# Designing a Minibinder for the Copper Chaperone CopZ

The target is the copper chaperone CopZ from Flavobacteriaceae.

Target sequence: MRTTVIINNLQCENCKNLLDTEIQKVSGISNLDIDIATKSISFDYKTHNAMEGLRMHLKAIGYPITKDPSIIKEDLKNVNSPQKEKVVTNK

Starting minibinder sequence: MSAFEFFIQLLNKMEREYPDASEEFEWLRQLAKEMPDEFLRHIVRDFRIEFRDFKKEHGRPSKKDMRRFLRNFGRNAAQQYKRWRRRNA

A model of the two together, with the target as the first chain:
């Protein structure tokens, strides 16, 4: 499984280097691509549990995921949940 | 067989092989009691994948490694459930 998420604090090369180092510590995450221009990271994850582990680790080191446009469309989110289709709601 | 019954049986079997991690196995059983079967099916699937990879990585995991694996898995699963509940509330 592969996804791309937004991290607003990803603003510099030192941030990118820290994230590269710290995310490699997270079990079940691979093929990391970090793009400062879009403030995004792309990666493969083996399980939703591993994805949650990454989310918590990033929050703990001060780089929380601030937008995940691909989250929860999967089995973890009830498909009848109304998506508040507000593109400008960048939370 | 329900995902709950399957998971409990799996945890009990593992605890017989790794009795030193009994506190962690008990904690996972308590977490699973709170989870509906539709969610728990995903937790069981994730657990089997991650445990397979953990064993492959460690060969024969130590007591310390097993306890850490179970604690990390449980922490992540509890947070997944919390997020799932908010979406399904």
């Amino acid at each position: 499984m592969r996804t791309t998420v937004i991290i607003n604090n990803l603003q510099c090369e030192n941030c990118k280097n820290l994230l590269d180092t710290e995310i490699q510590k997270v079990s079940g995450i691979s093929n990391l691509d970090i793009d400062i221009a879009t403030k995004s990271i792309s990666f493969d994850y083996k399980t939703h549990n591993a994805m949650e582990g990454l989310r918590m680790h990033l929050k703990a080191i001060g780089y929380p995921i601030t937008k995940d446009p691909s989250i929860i469309k999967e089995d973890l989110k009830n498909v009848n949940s109304p998506q508040k289709e507000k593109v400008v709601t960048n939370k | 067989m329900s995902a709950f019954e399957f998971f409990i049986q799996l945890l009990n079997k593992m605890e017989r092989e790794y009795p030193d991690a009994s506190e962690e196995f008990e904690w996972l059983r308590q977490l699973a009691k709170e989870m509906p079967d539709e969610f728990l099916r995903h937790i069981v699937r994730d657990f089997r994948i991650e445990f397979r990879d953990f064993k492959k990585e460690h060969g024969r995991p130590s007591k310390k490694d097993m306890r850490r694996f179970l604690r990390n898995f449980g922490r992540n699963a509890a947070q997944q459930y919390k997020r799932w509940r908010r979406r399904n509330a």

Nothing here has been made or tested in a lab: the structures are computed models, and every effect on binding is a prediction.

## Step 1: Asp37→Glu with His42→Glu

Do the swaps Asp37→Glu and His42→Glu, made together on the binder's third helix, favour or disfavour binding to CopZ?

Prediction: They do neither; the pair comes out about level with the parent, which stays as it was. Asp37 has no steady contact with the target, and neither does Glu37, which keeps the same charge on a slightly longer side chain. His42 also starts without a partner, and Glu42 only grazes the target's His48. With so little changed at the interface, a flat result is unsurprising.

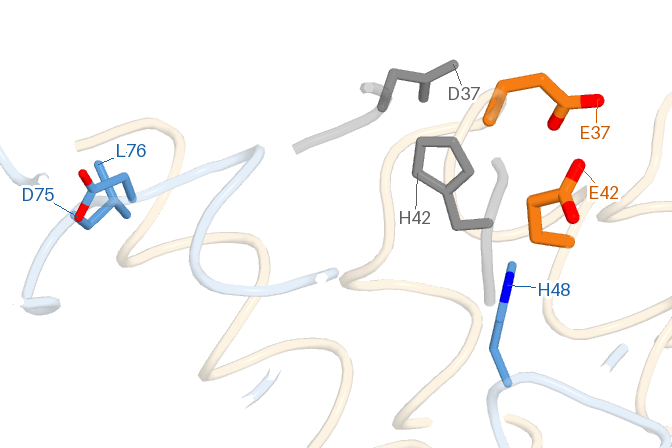
Asp37→Glu and His42→Glu on the binder, with the old side chains in gray, the new ones in orange, and the target's His48, Asp75 and Leu76 in blue. These views use one predicted model apiece and draw its polar contacts as dashes; the discussion ignores those that don't recur across predictions.

## Step 2: Asp46→Lys

Does Asp46→Lys, also on helix 3, weaken or strengthen binding to the target?

Prediction: It weakens binding severely, and the parent is kept. In the parent, Asp46 sits against the target's Thr47 and Asn49, and its side chain hydrogen-bonds to the backbone of Asn49. The model finds no reliable arrangement for the Lys variant, so its new contacts can't be read. A likely reason is that Lys swaps a compact, negative side chain for a long, positive one that can't fill the same role.

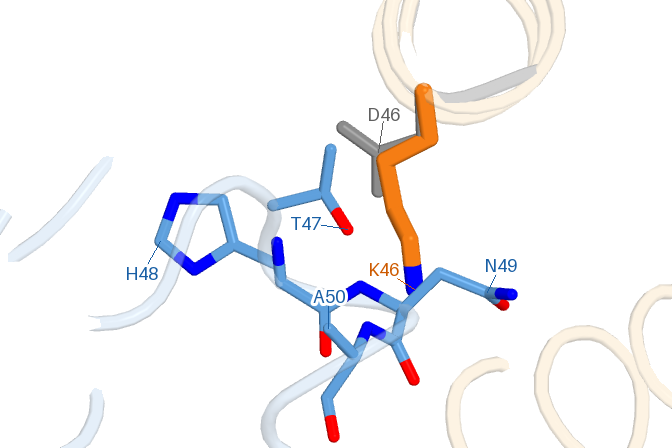
Asp46→Lys laid onto the parent's pose, near the target's Thr47, His48, Asn49 and Ala50.

## Step 3: Asp46→His with Arg75→Ala

Is the double swap Asp46→His plus Arg75→Ala a gain-of-affinity change?

Prediction: No, it reduces affinity by a large margin, so the parent stands. Asp46 has the same role as before, touching Thr47 and Asn49 and bonding to the Asn49 backbone. Arg75, on helix 4, lies against the target's Met56, and Ala is too short to offer much of that contact. The variant has no dependable pose, and the two swaps can't be separated. Still, His46, like Lys46, lacks the negative charge of Asp, which may be part of the problem.

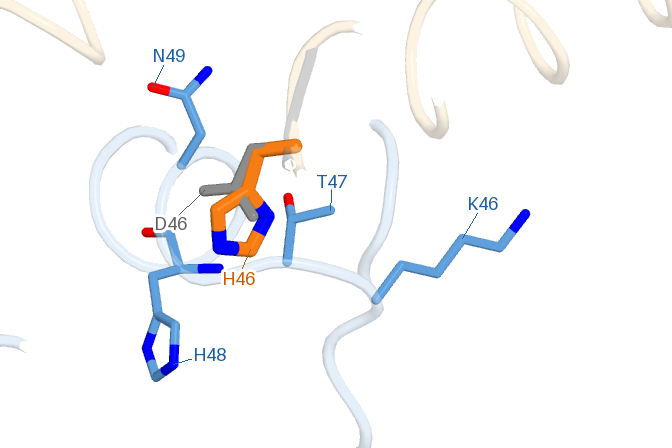
Asp46→His laid onto the parent's pose, near the target's Lys46, Thr47, His48 and Asn49.

## Step 4: Phe73→Val with Gln80→Glu

Do Phe73→Val and Gln80→Glu, both on helix 4, favour or disfavour binding?

Prediction: Together they strongly disfavour it, and the parent remains. Phe73 rests against the target's Asn49. Gln80 touches His48, Asn49 and Glu52, and hydrogen-bonds to Asn49. Val offers a smaller surface than Phe, while Glu80 would bring a negative charge close to the target's own Glu52, so either swap could plausibly hurt. The model is too uncertain to show which does.

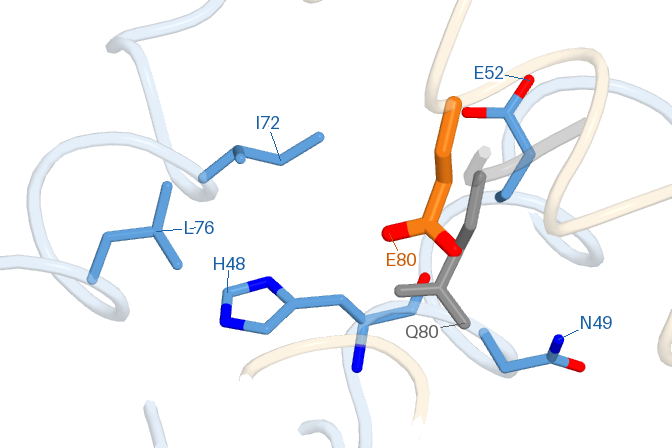
Gln80→Glu on the binder, near the target's His48, Asn49, Glu52, Ile72 and Leu76.

## Step 5: Arg87→Ala

Does Arg87→Ala, near the end of helix 4, weaken or strengthen binding?

Prediction: Neither; it holds steady, and the parent is unchanged. Arg87 only brushes the target's Ile71, and Ala87 has no steady contact at all. The pose shifts a little, and Gln80 no longer lies against Asn49. Trimming a long side chain that was doing little probably costs little.

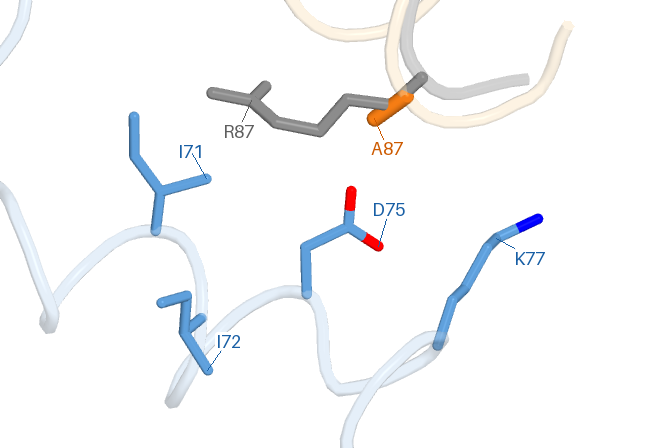
Arg87→Ala on the binder, near the target's Ile71, Ile72, Asp75 and Lys77.

## Step 6: Arg83→Asp

Is Arg83→Asp, on helix 4, a gain-of-affinity substitution?

Prediction: No, it reduces affinity, and the parent stays. Arg83 forms a salt bridge with the target's Glu52 and lies along Arg55, despite the like charge there. The variant's pose is unreliable, but the chemistry suggests a reason: Asp is negative, so the attraction to Glu52 would be replaced by repulsion.

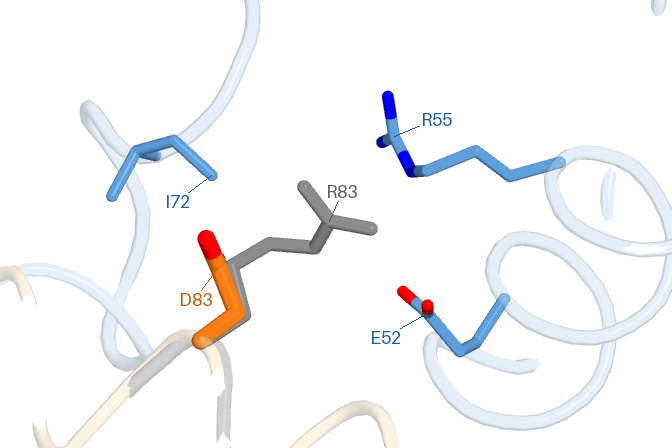
Arg83→Asp laid onto the parent's pose, near the target's Glu52, Arg55 and Ile72.

## Step 7: Glu38→Arg with Asn72→Arg

Do Glu38→Arg on helix 3 and Asn72→Arg on helix 4 favour binding to CopZ, or disfavour it?

Prediction: The pair favours binding, and this design becomes the new parent. The contacts say little about why. Position 38 has no steady target contact before or after, and Asn72, which also had none, becomes an Arg that just reaches the target's Ser27. That is a thin basis for the gain, and the swaps weren't tried apart, so neither earns the credit.

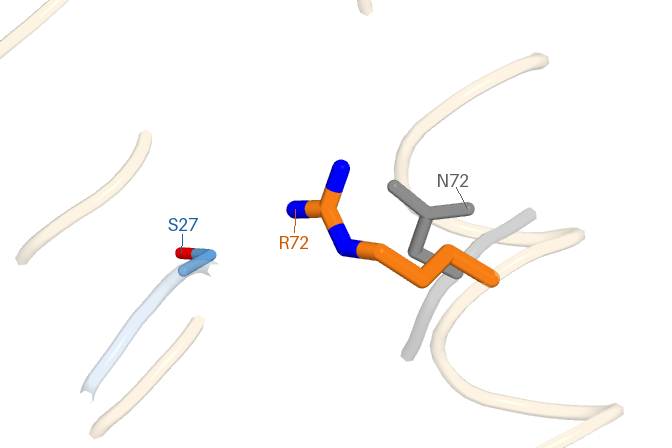
Asn72→Arg on the binder, near the target's Ser27.

## Step 8: Phe51→Leu with Arg87→Ala

Does combining Phe51→Leu on helix 3 with Arg87→Ala on helix 4 weaken or strengthen binding?

Prediction: It strengthens binding, and the double variant is carried forward as the parent. Neither position steadily touches the target, before or after, though the pose shifts. Arg87→Ala was neutral alone on the starting design, but the background has since changed, so Phe51→Leu can't simply be handed the credit. The contacts leave this gain unexplained.

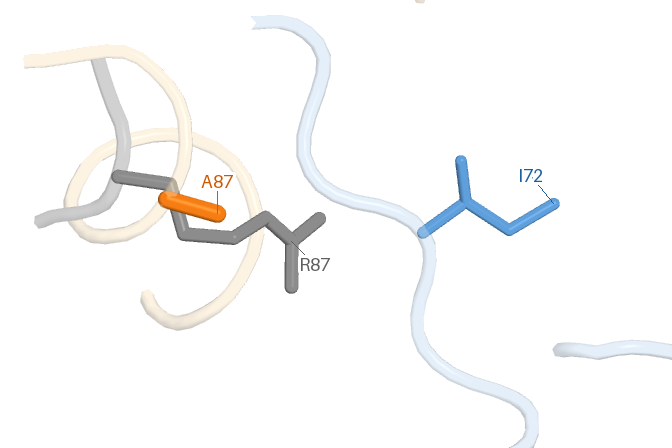
Arg87→Ala on the binder, near the target's Ile72.

## Step 9: Asp53→Asn with Asn88→Ser

Is the pair Asp53→Asn and Asn88→Ser a gain-of-affinity change?

Prediction: No, affinity drops sharply, and the parent is retained. Asp53, on helix 3, forms a salt bridge with the target's Lys46. Asn88, on helix 4, makes only a slight contact with Glu74. Asn is about the size of Asp but uncharged, so it can't keep the salt bridge, which is the likelier source of the loss. The pose is unclear, however, and the swaps came together.

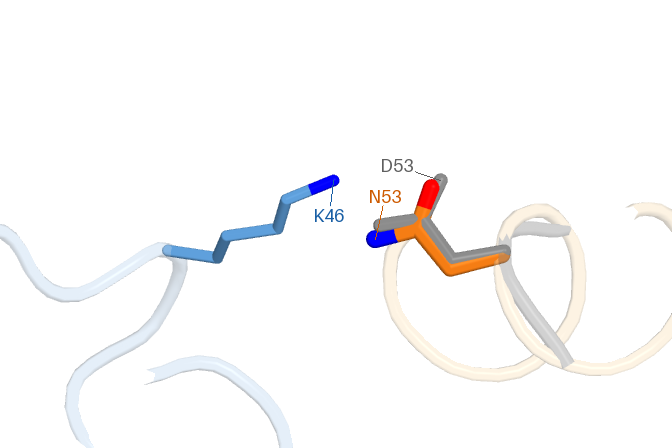
Asp53→Asn laid onto the parent's pose, near the target's Lys46.

## Step 10: Arg83→Tyr

Does Arg83→Tyr favour or disfavour binding to the target?

Prediction: It strongly disfavours binding, so the parent holds. Tyr83 still lies against the target's Glu52 and Arg55, just as Arg83 did. What disappears is the salt bridge with Glu52, because Tyr carries no positive charge. Contact alone, it seems, isn't enough here.

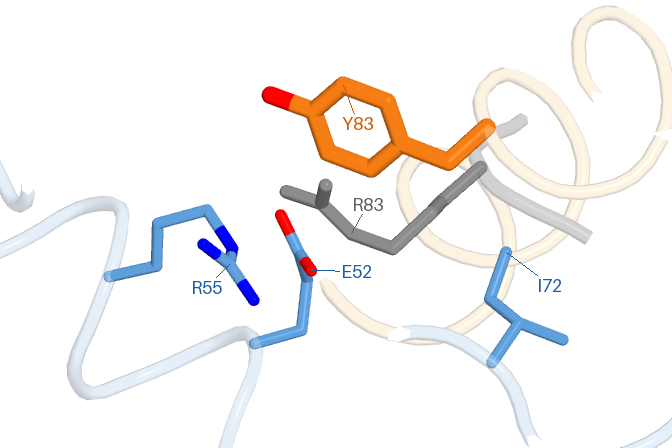
Arg83→Tyr on the binder, near the target's Glu52, Arg55 and Ile72.

## Step 11: Glu50→Lys with Phe73→Gln

Do Glu50→Lys on helix 3 and Phe73→Gln on helix 4 weaken or strengthen binding, taken together?

Prediction: They weaken it greatly, and the parent is kept. Glu50 touches the target's Thr47 and hydrogen-bonds to it, while Phe73 rests on Asn49. Lys reverses the charge at 50, and Gln replaces an aromatic ring with a polar chain at 73. Either could matter, but with no trustworthy pose the damage can't be divided between them.

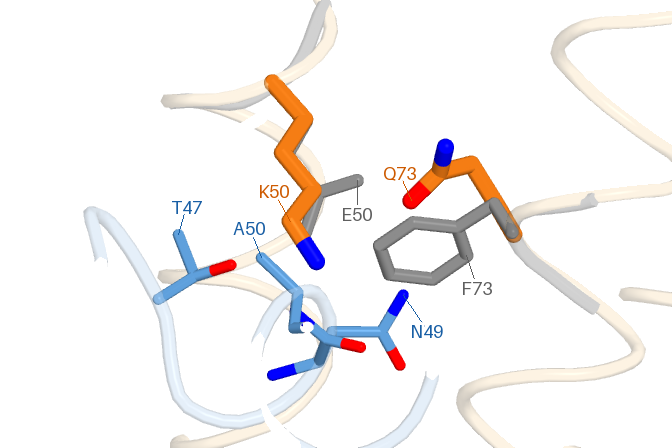
Glu50→Lys and Phe73→Gln laid onto the parent's pose, near the target's Thr47, Asn49 and Ala50.

## Step 12: Gln79→His

Is Gln79→His, on helix 4, a gain-of-affinity substitution?

Prediction: Yes, affinity improves, and this variant becomes the parent. Gln79 already lies against the target's Glu52 and Met56. His79 keeps both contacts and adds a hydrogen bond to Glu52, which probably helps. The pose also shifts: Arg75 now reaches Met56, while Asn76 lets go of it. As a lone swap, this gain does belong to Gln79→His.

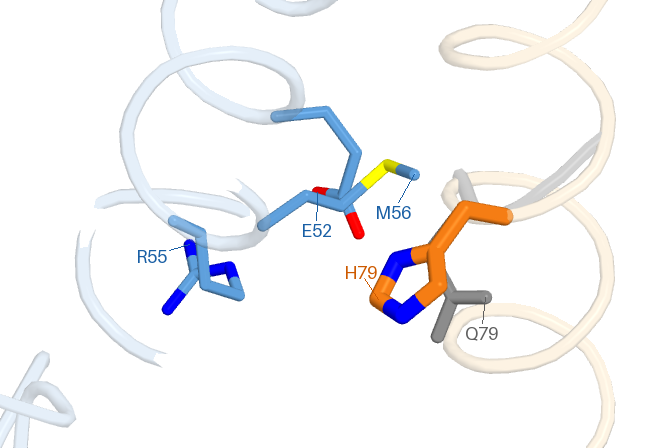
Gln79→His, with the old binder laid onto the new pose, near the target's Glu52, Arg55 and Met56.

## Step 13: Leu10→Met with His42→Ile

Do Leu10→Met on helix 1 and His42→Ile on helix 3 favour or disfavour binding?

Prediction: The pair disfavours binding, and the parent stays. Position 10 has no steady target contact either way. Ile42 gains one, lying against the target's His48, but the pose shifts and Gln80 loses its hydrogen bond to Asn49. The new greasy contact may not repay that lost polar one.

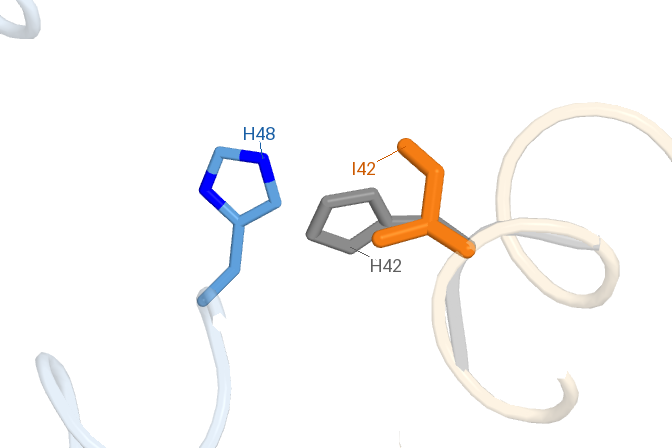
His42→Ile, with the old binder laid onto the new pose, near the target's His48.

## Step 14: Arg83→Gln

Does Arg83→Gln weaken or strengthen binding to the target?

Prediction: It weakens binding markedly, leaving the parent in place. In this parent, Arg83 touches the target's Glu52, Arg55 and Ile71 and forms the salt bridge with Glu52. Gln83 barely meets Glu52. Elsewhere, Glu50 gains a hydrogen bond to Asn49, but Asp46 loses one to the His48 backbone. Gln is polar but uncharged, so, as with Asp and Tyr, the attraction to Glu52 is gone.

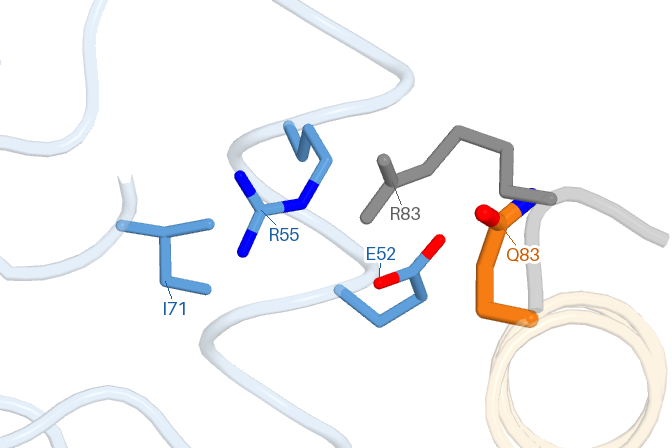
Arg83→Gln on the binder, near the target's Glu52, Arg55 and Ile71.

## Step 15: Lys33→Arg with His42→Ile

Is Lys33→Arg on helix 2, paired with His42→Ile, a gain-of-affinity change?

Prediction: No, it reduces affinity, and the parent remains. Position 33 makes no steady target contact with either side chain. Ile42 again settles against His48, and Gln80 again loses its hydrogen bond to Asn49. Since His42→Ile is common to this step and step 13, it is the natural suspect, though it was never tried alone.

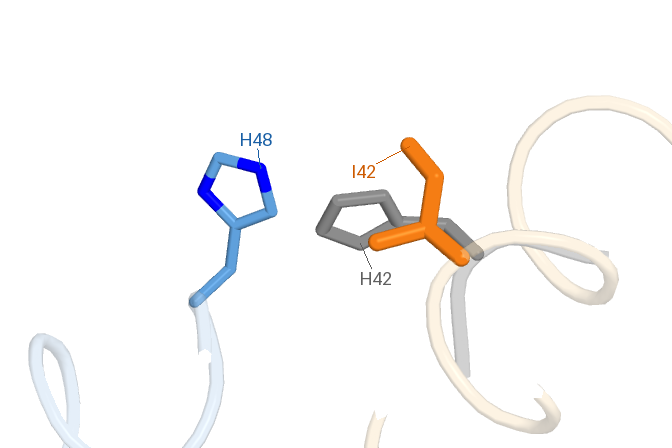
His42→Ile on the binder, near the target's His48.

## Step 16: Arg38→Trp with Glu50→Leu

Do Arg38→Trp and Glu50→Leu, both on helix 3, favour or disfavour binding?

Prediction: Together they disfavour it, and the parent is unchanged. Trp38 finds a new contact with the target's Asn80. Leu50 touches Thr47 and Asn49 but can't keep Glu50's side-chain hydrogen bond to Thr47. The pose shifts too: Asn76 gains a hydrogen bond to Asn49, while the Ala77 backbone loses its own, and Gln80 loses both its bond to Asn49 and its contact with His48. The lost polar contacts may outweigh the added surface.

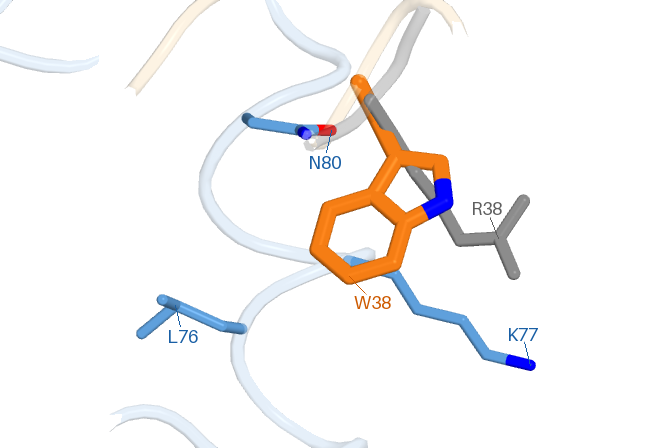
Arg38→Trp, with the old binder laid onto the new pose, near the target's Leu76, Lys77 and Asn80.

## The best design

The parent from step 12 finishes as the best design, predicted to bind far better than the start. It carries Glu38→Arg, Phe51→Leu, Asn72→Arg, Gln79→His and Arg87→Ala.

Final minibinder sequence: MSAFEFFIQLLNKMEREYPDASEEFEWLRQLAKEMPDRFLRHIVRDFRIELRDFKKEHGRPSKKDMRRFLRRFGRNAAHQYKRWRRANA

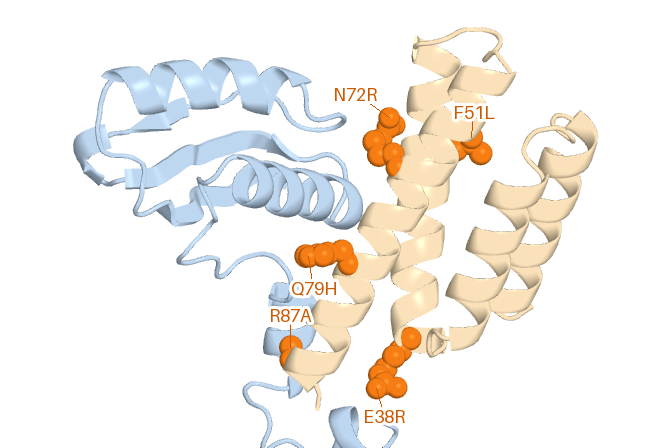
The whole final complex, with the target in pale blue, the binder in pale orange, and the side chains that differ from the start as orange spheres.

## What CopZ wants from a binder

The predictions favour a polar, charge-matched interface on helices 3 and 4. The clearest lesson is at position 83, where Arg pairs with the target's Glu52; Asp, Tyr and Gln all lose out as single swaps, so keep a positive charge there. At 79, His beats Gln, apparently by bonding to Glu52.

On helix 3, keep Asp46, which bonds to the target's backbone around Asn49; Lys fails there alone, and His fails in a pair. Asp53 facing Lys46, and Glu50 bonding to Thr47, also look worth keeping, though they were only changed alongside other residues. The same caution applies to aromatic Phe73 and to Gln80, both of which meet Asn49.

Avoid reversing or removing charges that have a partner on the target, and be wary of trading polar contacts for greasy ones, as Ile42 and Leu50 appear to do. Finally, leave room for changes away from the contacts: the pairs at 38 and 72, and at 51 and 87, are both predicted to help, for reasons the contacts don't reveal.